The target is 1,4-dihydroxy-2-naphthoyl-CoA hydrolase from Prochlorococcus marinus. Its binding site is an exposed strand edge, flanked by a helix and loops. A 63-residue minibinder pairs its first strand with that edge and lays its helix alongside. All structures and effects on binding described here come from computation, not experiment.

Target sequence: MKPADWLILQKKVRFGDCDSAGVIHFHNLLKWSHEAWEESIEIYGIPSQDIFPDFSIRKSQIIFPIVNCEANFLAPIKIGDLLKVKIVPHKINTHLFQVNSFFIKNGNKVAEGKIIHCSLDIDSRDKIELPDQLERWIEASNVSTNLKEC

Starting binder: PTFFERFLRLLSEELHPAAHRASRHSAATGDVYTVSADVDVYFDDDGRLAAAINVTVTTRPRQ

Backbone model:
């Protein structure tokens, strides 16, 4: 399995993703960006429950609140579009990581997303180091030269 | 609701007038637009995780 297998994902734009004029709701780009890295870690081999624990079972847990995000809308996205979603995760420091998302329609970039997460221990309320599993995912994702392709 | 779901709701509510205008402008003209947010995450007086969001919306001609 190579980095492209977990860094290149797909999104089909559905009726519920768009307004009555057929234009996507602006917040969906960030939702899709977040969903893309959730899917990526599962393909890589990290069970989502290790990162996003079941909220009905409260244990000492690390959470990843968003501290910054950005969405760039470069061309129209419409109902029925099949988008390739390329993600680039990056460790900023011991407690911050970023995921950039690139949305491609028919070989053309139509949108970009960026989400920056902080790693936080909910019990101590401290910023903490990223879990080893996430660090390994980020490291494995950054050794590939294929991230430049569209 | 998860923190991410609450964040999406806040983002949609706080910036929707400007983002909605930018989206409609973009659909009509082909101009591109950016939505950017800085999120100040803190614990409130009740010990709950909370966020203050500062949002910027900009529009530019297509490059």
């Amino acid at each position: 399995m190579k980095p492209a297998d977990w860094l290149i994902l797909q999104k089909k734009v559905r009726f519920g993703d768009c307004d009555s004029a057929g234009v996507i709701h602006f917040h969906n780009l960030l939702k899709w960006s977040h969903e893309a890295w959730e899917e990526s870690i599962e393909i890589y081999g990290i069970p989502s429950q290790d990162i996003f624990p079941d909220f009905s079972i409260r244990k000492s847990q690390i959470i990843f609140p968003i501290v910054n995000c950005e969405a760039n809308f470069l061309a129209p996205i419409k109902i029925g579009d099949l988008l390739k979603v390329k993600i680039v995760p990056h460790k900023i420091n011991t407690h911050l990581f970023q995921v950039n998302s690139f949305f491609i329609k028919n070989g053309n970039k139509v949108a970009e997303g960026k989400i920056i997460h902080c790693s936080l221990d909910i019990d101590s309320r401290d910023k903490i180091e990223l879990p080893d599993q996430l660090e390994r995912w980020i490291e494995a994702s950054n050794v590939s030269t294929n991230l430049k392709e569209c | 609701p998860t923190f991410f779901e609450r964040f999406l709701r806040l983002l949609s509510e706080e910036l929707h007038p400007a983002a909605h205008r930018a989206s409609r402008h973009s659909a009509a003209t082909g101009d591109v637009y950016t939505v950017s947010a800085d999120v100040d995450v803190y614990f409130d007086d009740d010990g709950r995780l909370a966020a203050a969001i500062n949002v910027t919306v900009t529009t530019r001609p297509r490059q």

Each candidate makes substitutions in the current lead, the best binder so far.

The first candidate combines L11A in the helix with D38F and V39F in the first strand. Originally, L11 grazes target F26 and L30, D38 hydrogen-bonds to target N68, and V39 rests on target I66 and V67. Predicted binding is preserved, and the starting design stays. A11 touches target F26, F38 lies against target N68, and F39 adds target C69. Binder F7 loses target I66 and C69, so gains and losses may cancel.

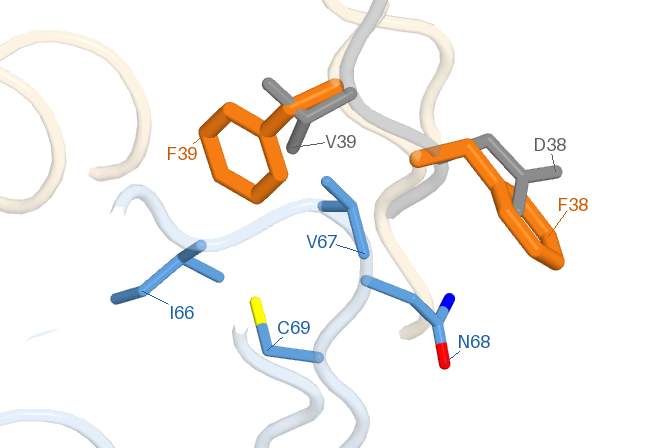
V39F and D38F beside target I66 through C69, with old side chains gray, new ones orange and target residues blue. These views use one predicted model apiece and draw its polar contacts as dashes; the text follows the consensus of the predictions, so the two can differ.

V39M alone replaces the same valine, whose backbone pairs with target V67. Compared with the current lead, it produces equivalent computed binding and is not kept. Methionine retains the pairing and also reaches target N68, suggesting that extra side-chain length adds little here.

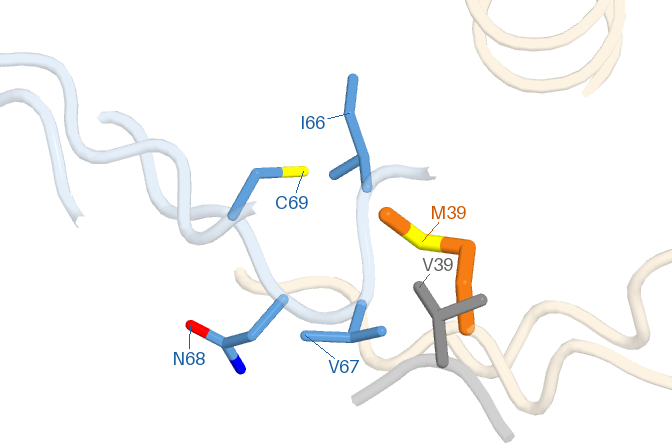
V39M with target I66, V67, N68 and C69.

S12D and S26Q alter two helix serines: S12 brushes target H27, while S26 has no regular partner. The pair is predicted to favor complex formation, and both are carried forward. D12 hydrogen-bonds to target H27, and Q26 bonds to the backbone of target F73 while lying against A75 and P76. Longer polar side chains plausibly span gaps that serine cannot, though neither substitution can be credited alone.

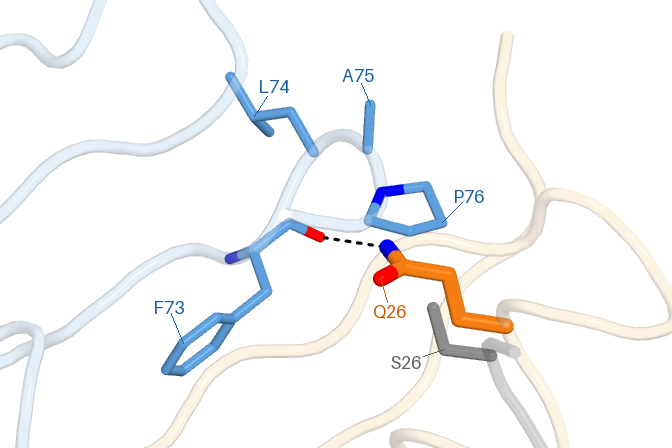
S26Q with target F73, L74, A75 and P76.

T2R changes a loop residue near the binder's amino terminus that makes no lasting target contact. Modeling suggests that the binder loses affinity, so threonine stays. Arginine finds no partner either. Binder F7 loses target C69 and binder A19 loses target F26, but other contacts form, leaving the cause unclear.

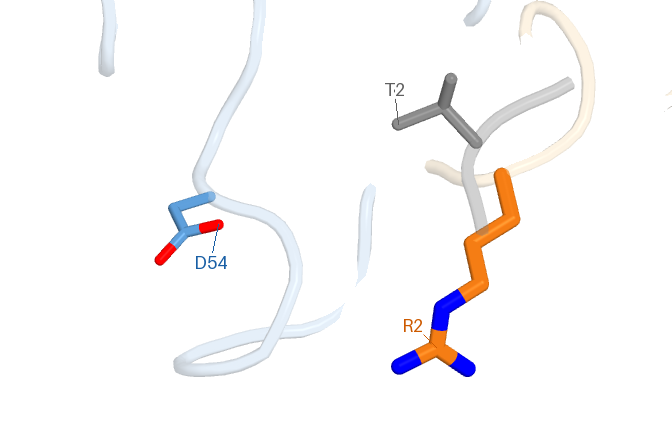
T2R with target D54.

H16G, Q26L and A27L all fall in the helix. H16 skims target F26, Q26 bonds to the target F73 backbone, and A27 has no stable contact. Predicted binding is improved, and this candidate becomes the current lead. G16 still only skims target F26, L26 trades the hydrogen bond for packing against target F73 and A75, and L27 meets target V23 and P76. Added nonpolar contact could help, but the three effects are entangled.

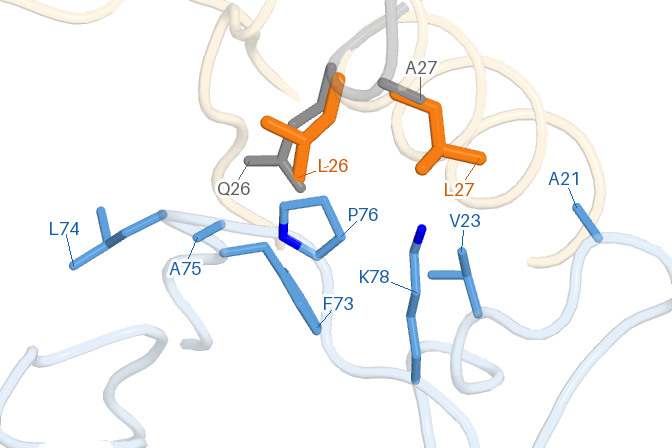
Q26L and A27L with target A21, V23, F73 through P76, and K78.

The next candidate carries R24T, V39M and G47W. Helix residue R24 touches target A21, V39 sits on target I66 and V67, and second-strand G47 just reaches target R125. Together they produce looser modeled binding and are dropped. T24 loses touch with the target, M39 adds target N68, and W47 leans on target R125. Since V39M was neutral earlier, the lost arginine or the bulky tryptophan is the likelier cause.

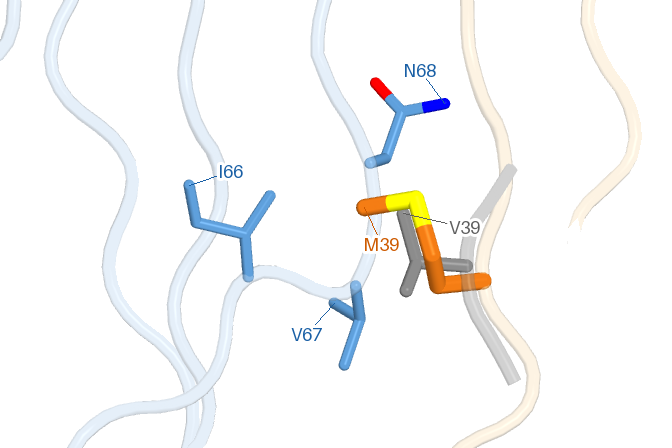
V39M with target I66, V67 and N68.

L26Q restores glutamine where leucine lies against target F73 and A75. Relative to the current lead, it seems to favor complex formation in the model and is adopted. Q26 regains the bond to the target F73 backbone and contact with target P76. A polar side chain probably suits this exposed backbone better than leucine, which cannot hydrogen-bond to it. The earlier triple substitution thus appears to have gained despite Q26L.

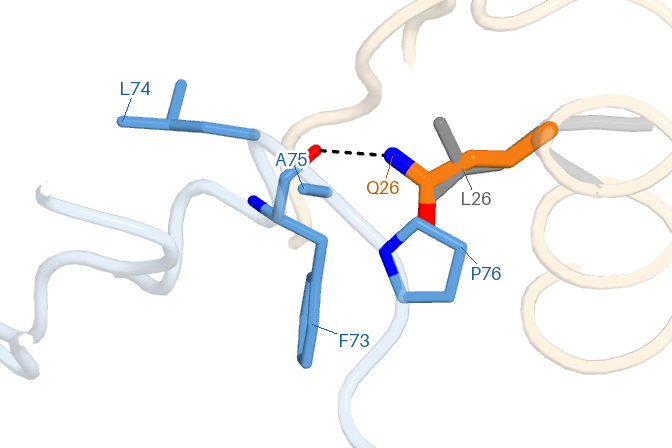
L26Q with target F73, L74, A75 and P76.

F4Y and L11F enlarge two helix residues. F4 nestles against target K31, H34 and I66, and L11 against target F26. Modeling suggests that the binder retains its affinity, and neither is kept. F11 spreads across target F26, H27, L30 and C69, but Y4 loses target K31, and binder D12 loses its bond to target H27. These losses may offset the broader packing.

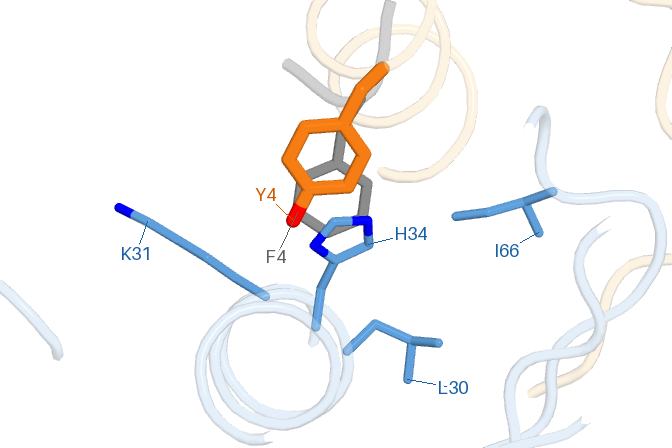
F4Y with target L30, K31, H34 and I66.

F4N and F43D make two aromatic positions polar. F4 contacts target K31, H34 and I66, while first-strand F43 covers target L120, I122 and R125. Predicted binding is impaired, so both phenylalanines stay. N4 hydrogen-bonds to target H34 and the backbone of F64 and I66, and D43 forms a salt bridge with target R125. Polar groups must shed water to make such bonds, so they may not repay the loss of the rings.

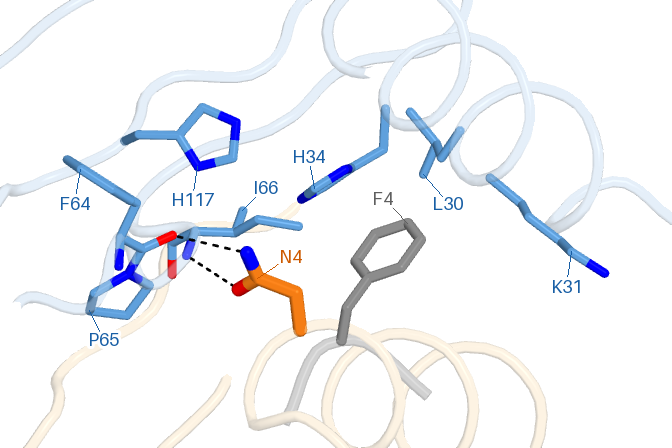
F4N with target L30, K31, H34, F64 through I66, and H117.

Y33I replaces a first-strand tyrosine that both packs against target F73 and pairs with its backbone. It produces looser computed binding than the current lead and is set aside. Isoleucine keeps both interactions and adds target F26, but binder L11 and L15 shift from target F26 to H27, and binder R24 loses its salt bridge to target D19. Removing the aromatic ring may disturb how the helix sits.

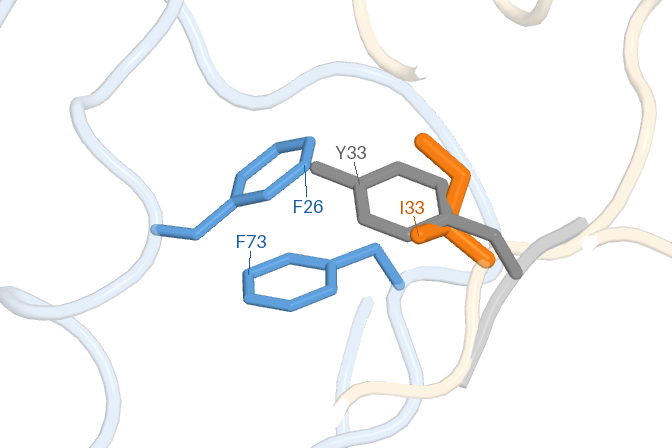
Y33I with target F26 and F73.

T34H and G47D change one residue in each strand. T34 touches target E70 and hydrogen-bonds to target N72, while G47 grazes target R125. The pair seems to leave modeled complex formation unaffected and is not retained. H34 bonds to target E70 instead, and D47 forms a salt bridge with target R125. Competition from water, or binder L11 and V35 parting from target F26, may cancel any benefit.

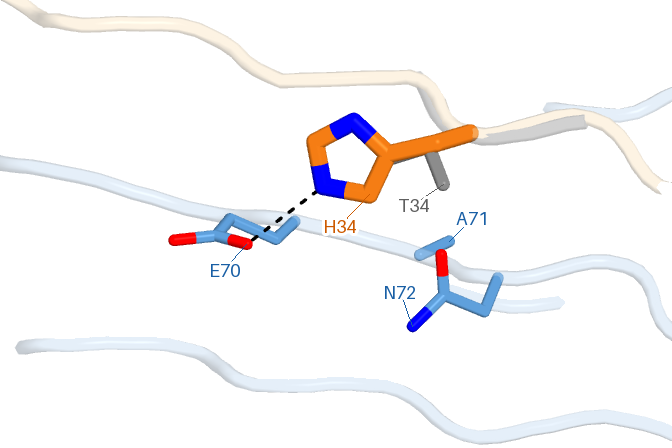
T34H with target E70, A71 and N72.

Q26S shortens the glutamine that contacts target F73, A75 and P76. Modeling suggests that affinity is retained, and Q26 stays. Serine makes no persistent contact, so glutamine's hydrogen bond appears dispensable, and L26Q may have helped mainly by removing leucine. This also hints that S12D drove the earlier paired gain.

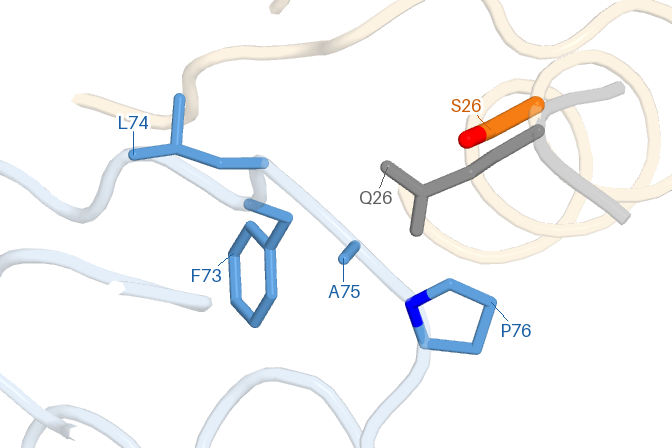
Q26S with target F73, L74, A75 and P76.

Y33M and A37S both lie in the pairing strand. Y33 contacts target F73, and the A37 backbone hydrogen-bonds to target N68 and C69. Predicted binding is severely impaired, and the candidate is discarded. The binder can no longer be placed reliably, so there are no new contacts to interpret. Loss of the ring would fit the Y33I result, but serine, with its polar hydroxyl, could also unsettle the paired strands.

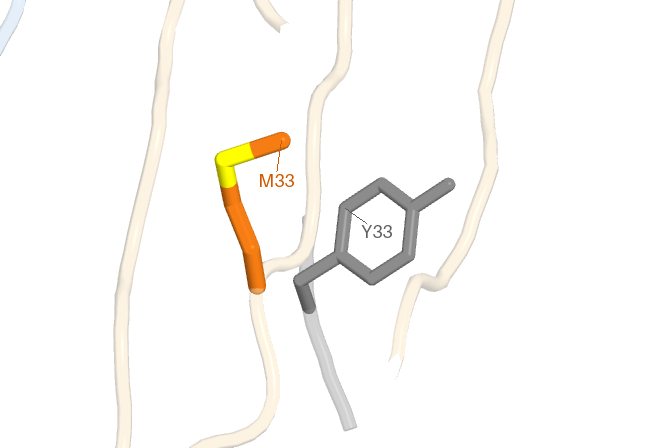
Y33M, with the old binder laid onto the new pose and no target residue near enough to draw.

L27A trims the helix leucine touching target V23 and P76. It produces equivalent predicted binding, and the current lead keeps L27. Alanine gives up both contacts, so they seem to contribute little. By elimination, H16G may account for the gain when it arrived with Q26L and A27L, although it is never tested alone and its contacts offer no reason.

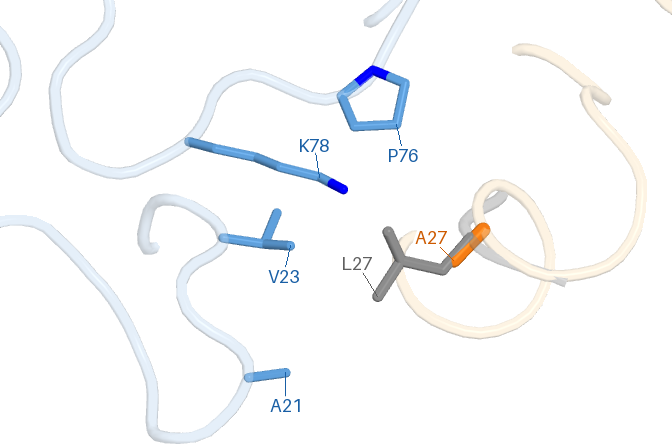
L27A with target A21, V23, P76 and K78.

V55G removes a second-strand side chain with no sustained target contact. In the model it seems to favor complex formation slightly, and it is carried forward. Glycine has no partner either, and binder L15 loses touch with target F26. The contacts do not explain this small gain.

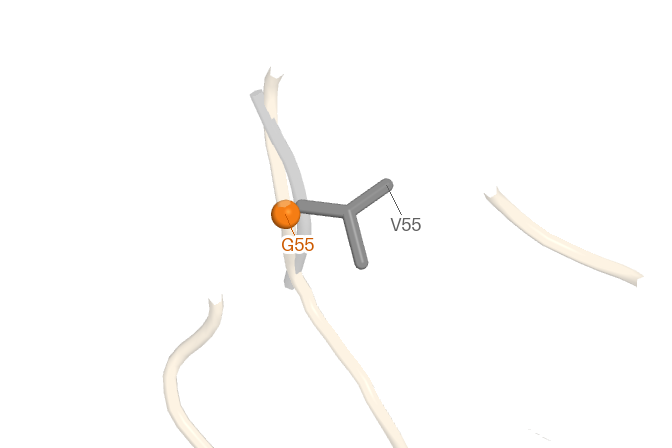
V55G, with no target residue near enough to draw.

V39A shrinks the strand valine resting on target I66 and V67. Modeling suggests that the binder retains its affinity, and valine stays. Alanine loses target I66 but still touches and pairs with target V67. With methionine also tolerated, the backbone probably matters more here than side-chain size.

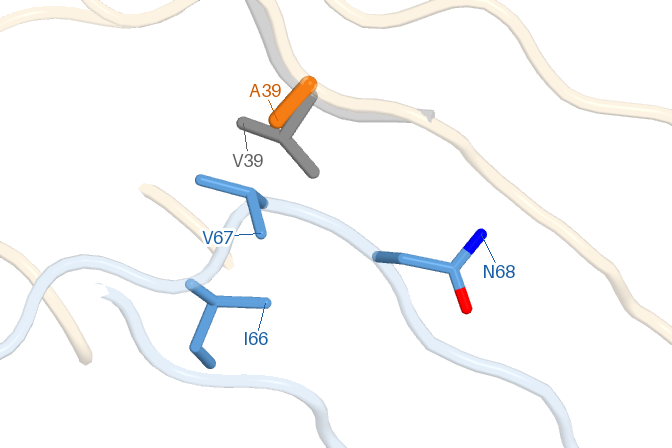
V39A with target I66, V67 and N68.

Q26S is now tried in the lead carrying G55, again replacing the glutamine against target F73, A75 and P76. Predicted binding is preserved, and the current lead is unchanged. Serine again finds no stable partner, supporting the inference that these contacts are optional.

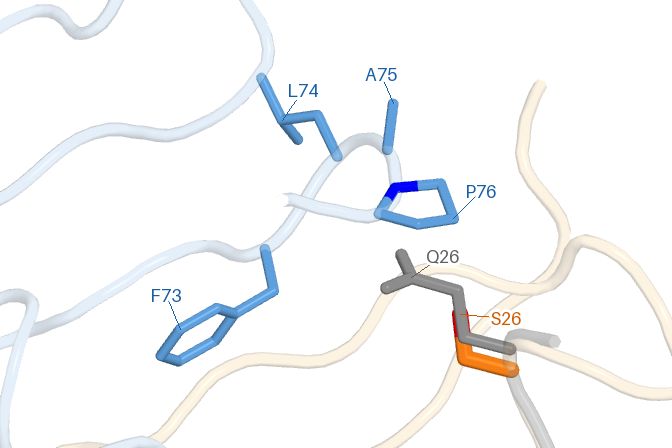
Q26S beside target F73, L74, A75 and P76.

The best design overall is the V55G candidate, which differs from the start by S12D, H16G, S26Q, A27L and V55G. Its predicted binding is far better than that of the starting binder.

Final binder: PTFFERFLRLLDEELGPAAHRASRHQLATGDVYTVSADVDVYFDDDGRLAAAINGTVTTRPRQ

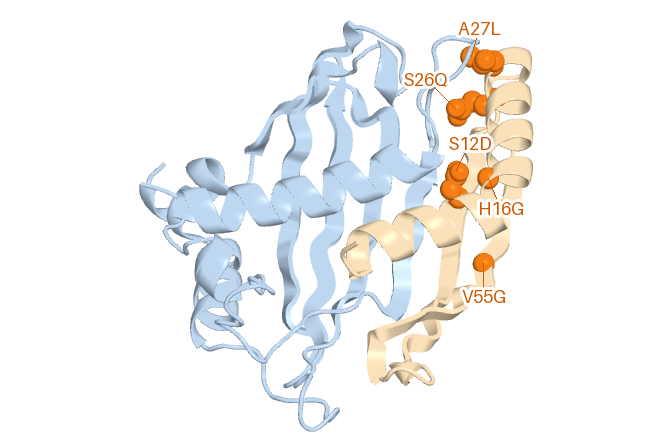
The final complex, with the target pale blue, the binder pale orange and side chains that differ from the start as orange spheres.

For this target, the predictions favor a binder strand whose positions 33, 35, 37 and 39 pair with the backbone of target F73, A71, C69 and V67. They favor tyrosine at 33 and give no reason to replace alanine at 37, while 39 accepts small or larger nonpolar side chains. Aromatic rings appear to suit binder position 4, against target H34 and I66, and position 43, against target L120 and R125, though the evidence comes from combined substitutions.

Along the binder helix, the favored combination has aspartate at 12 facing target H27 and glycine at 16, neither tested alone, with glutamine or serine at 26 and leucine or alanine at 27. The predictions argue against leucine at 26, arginine at 2, isoleucine at 33, and the combinations F4N with F43D, R24T with V39M and G47W, and especially Y33M with A37S. They generally favor preserving strand pairing and aromatic packing over trading them for new hydrogen bonds or salt bridges.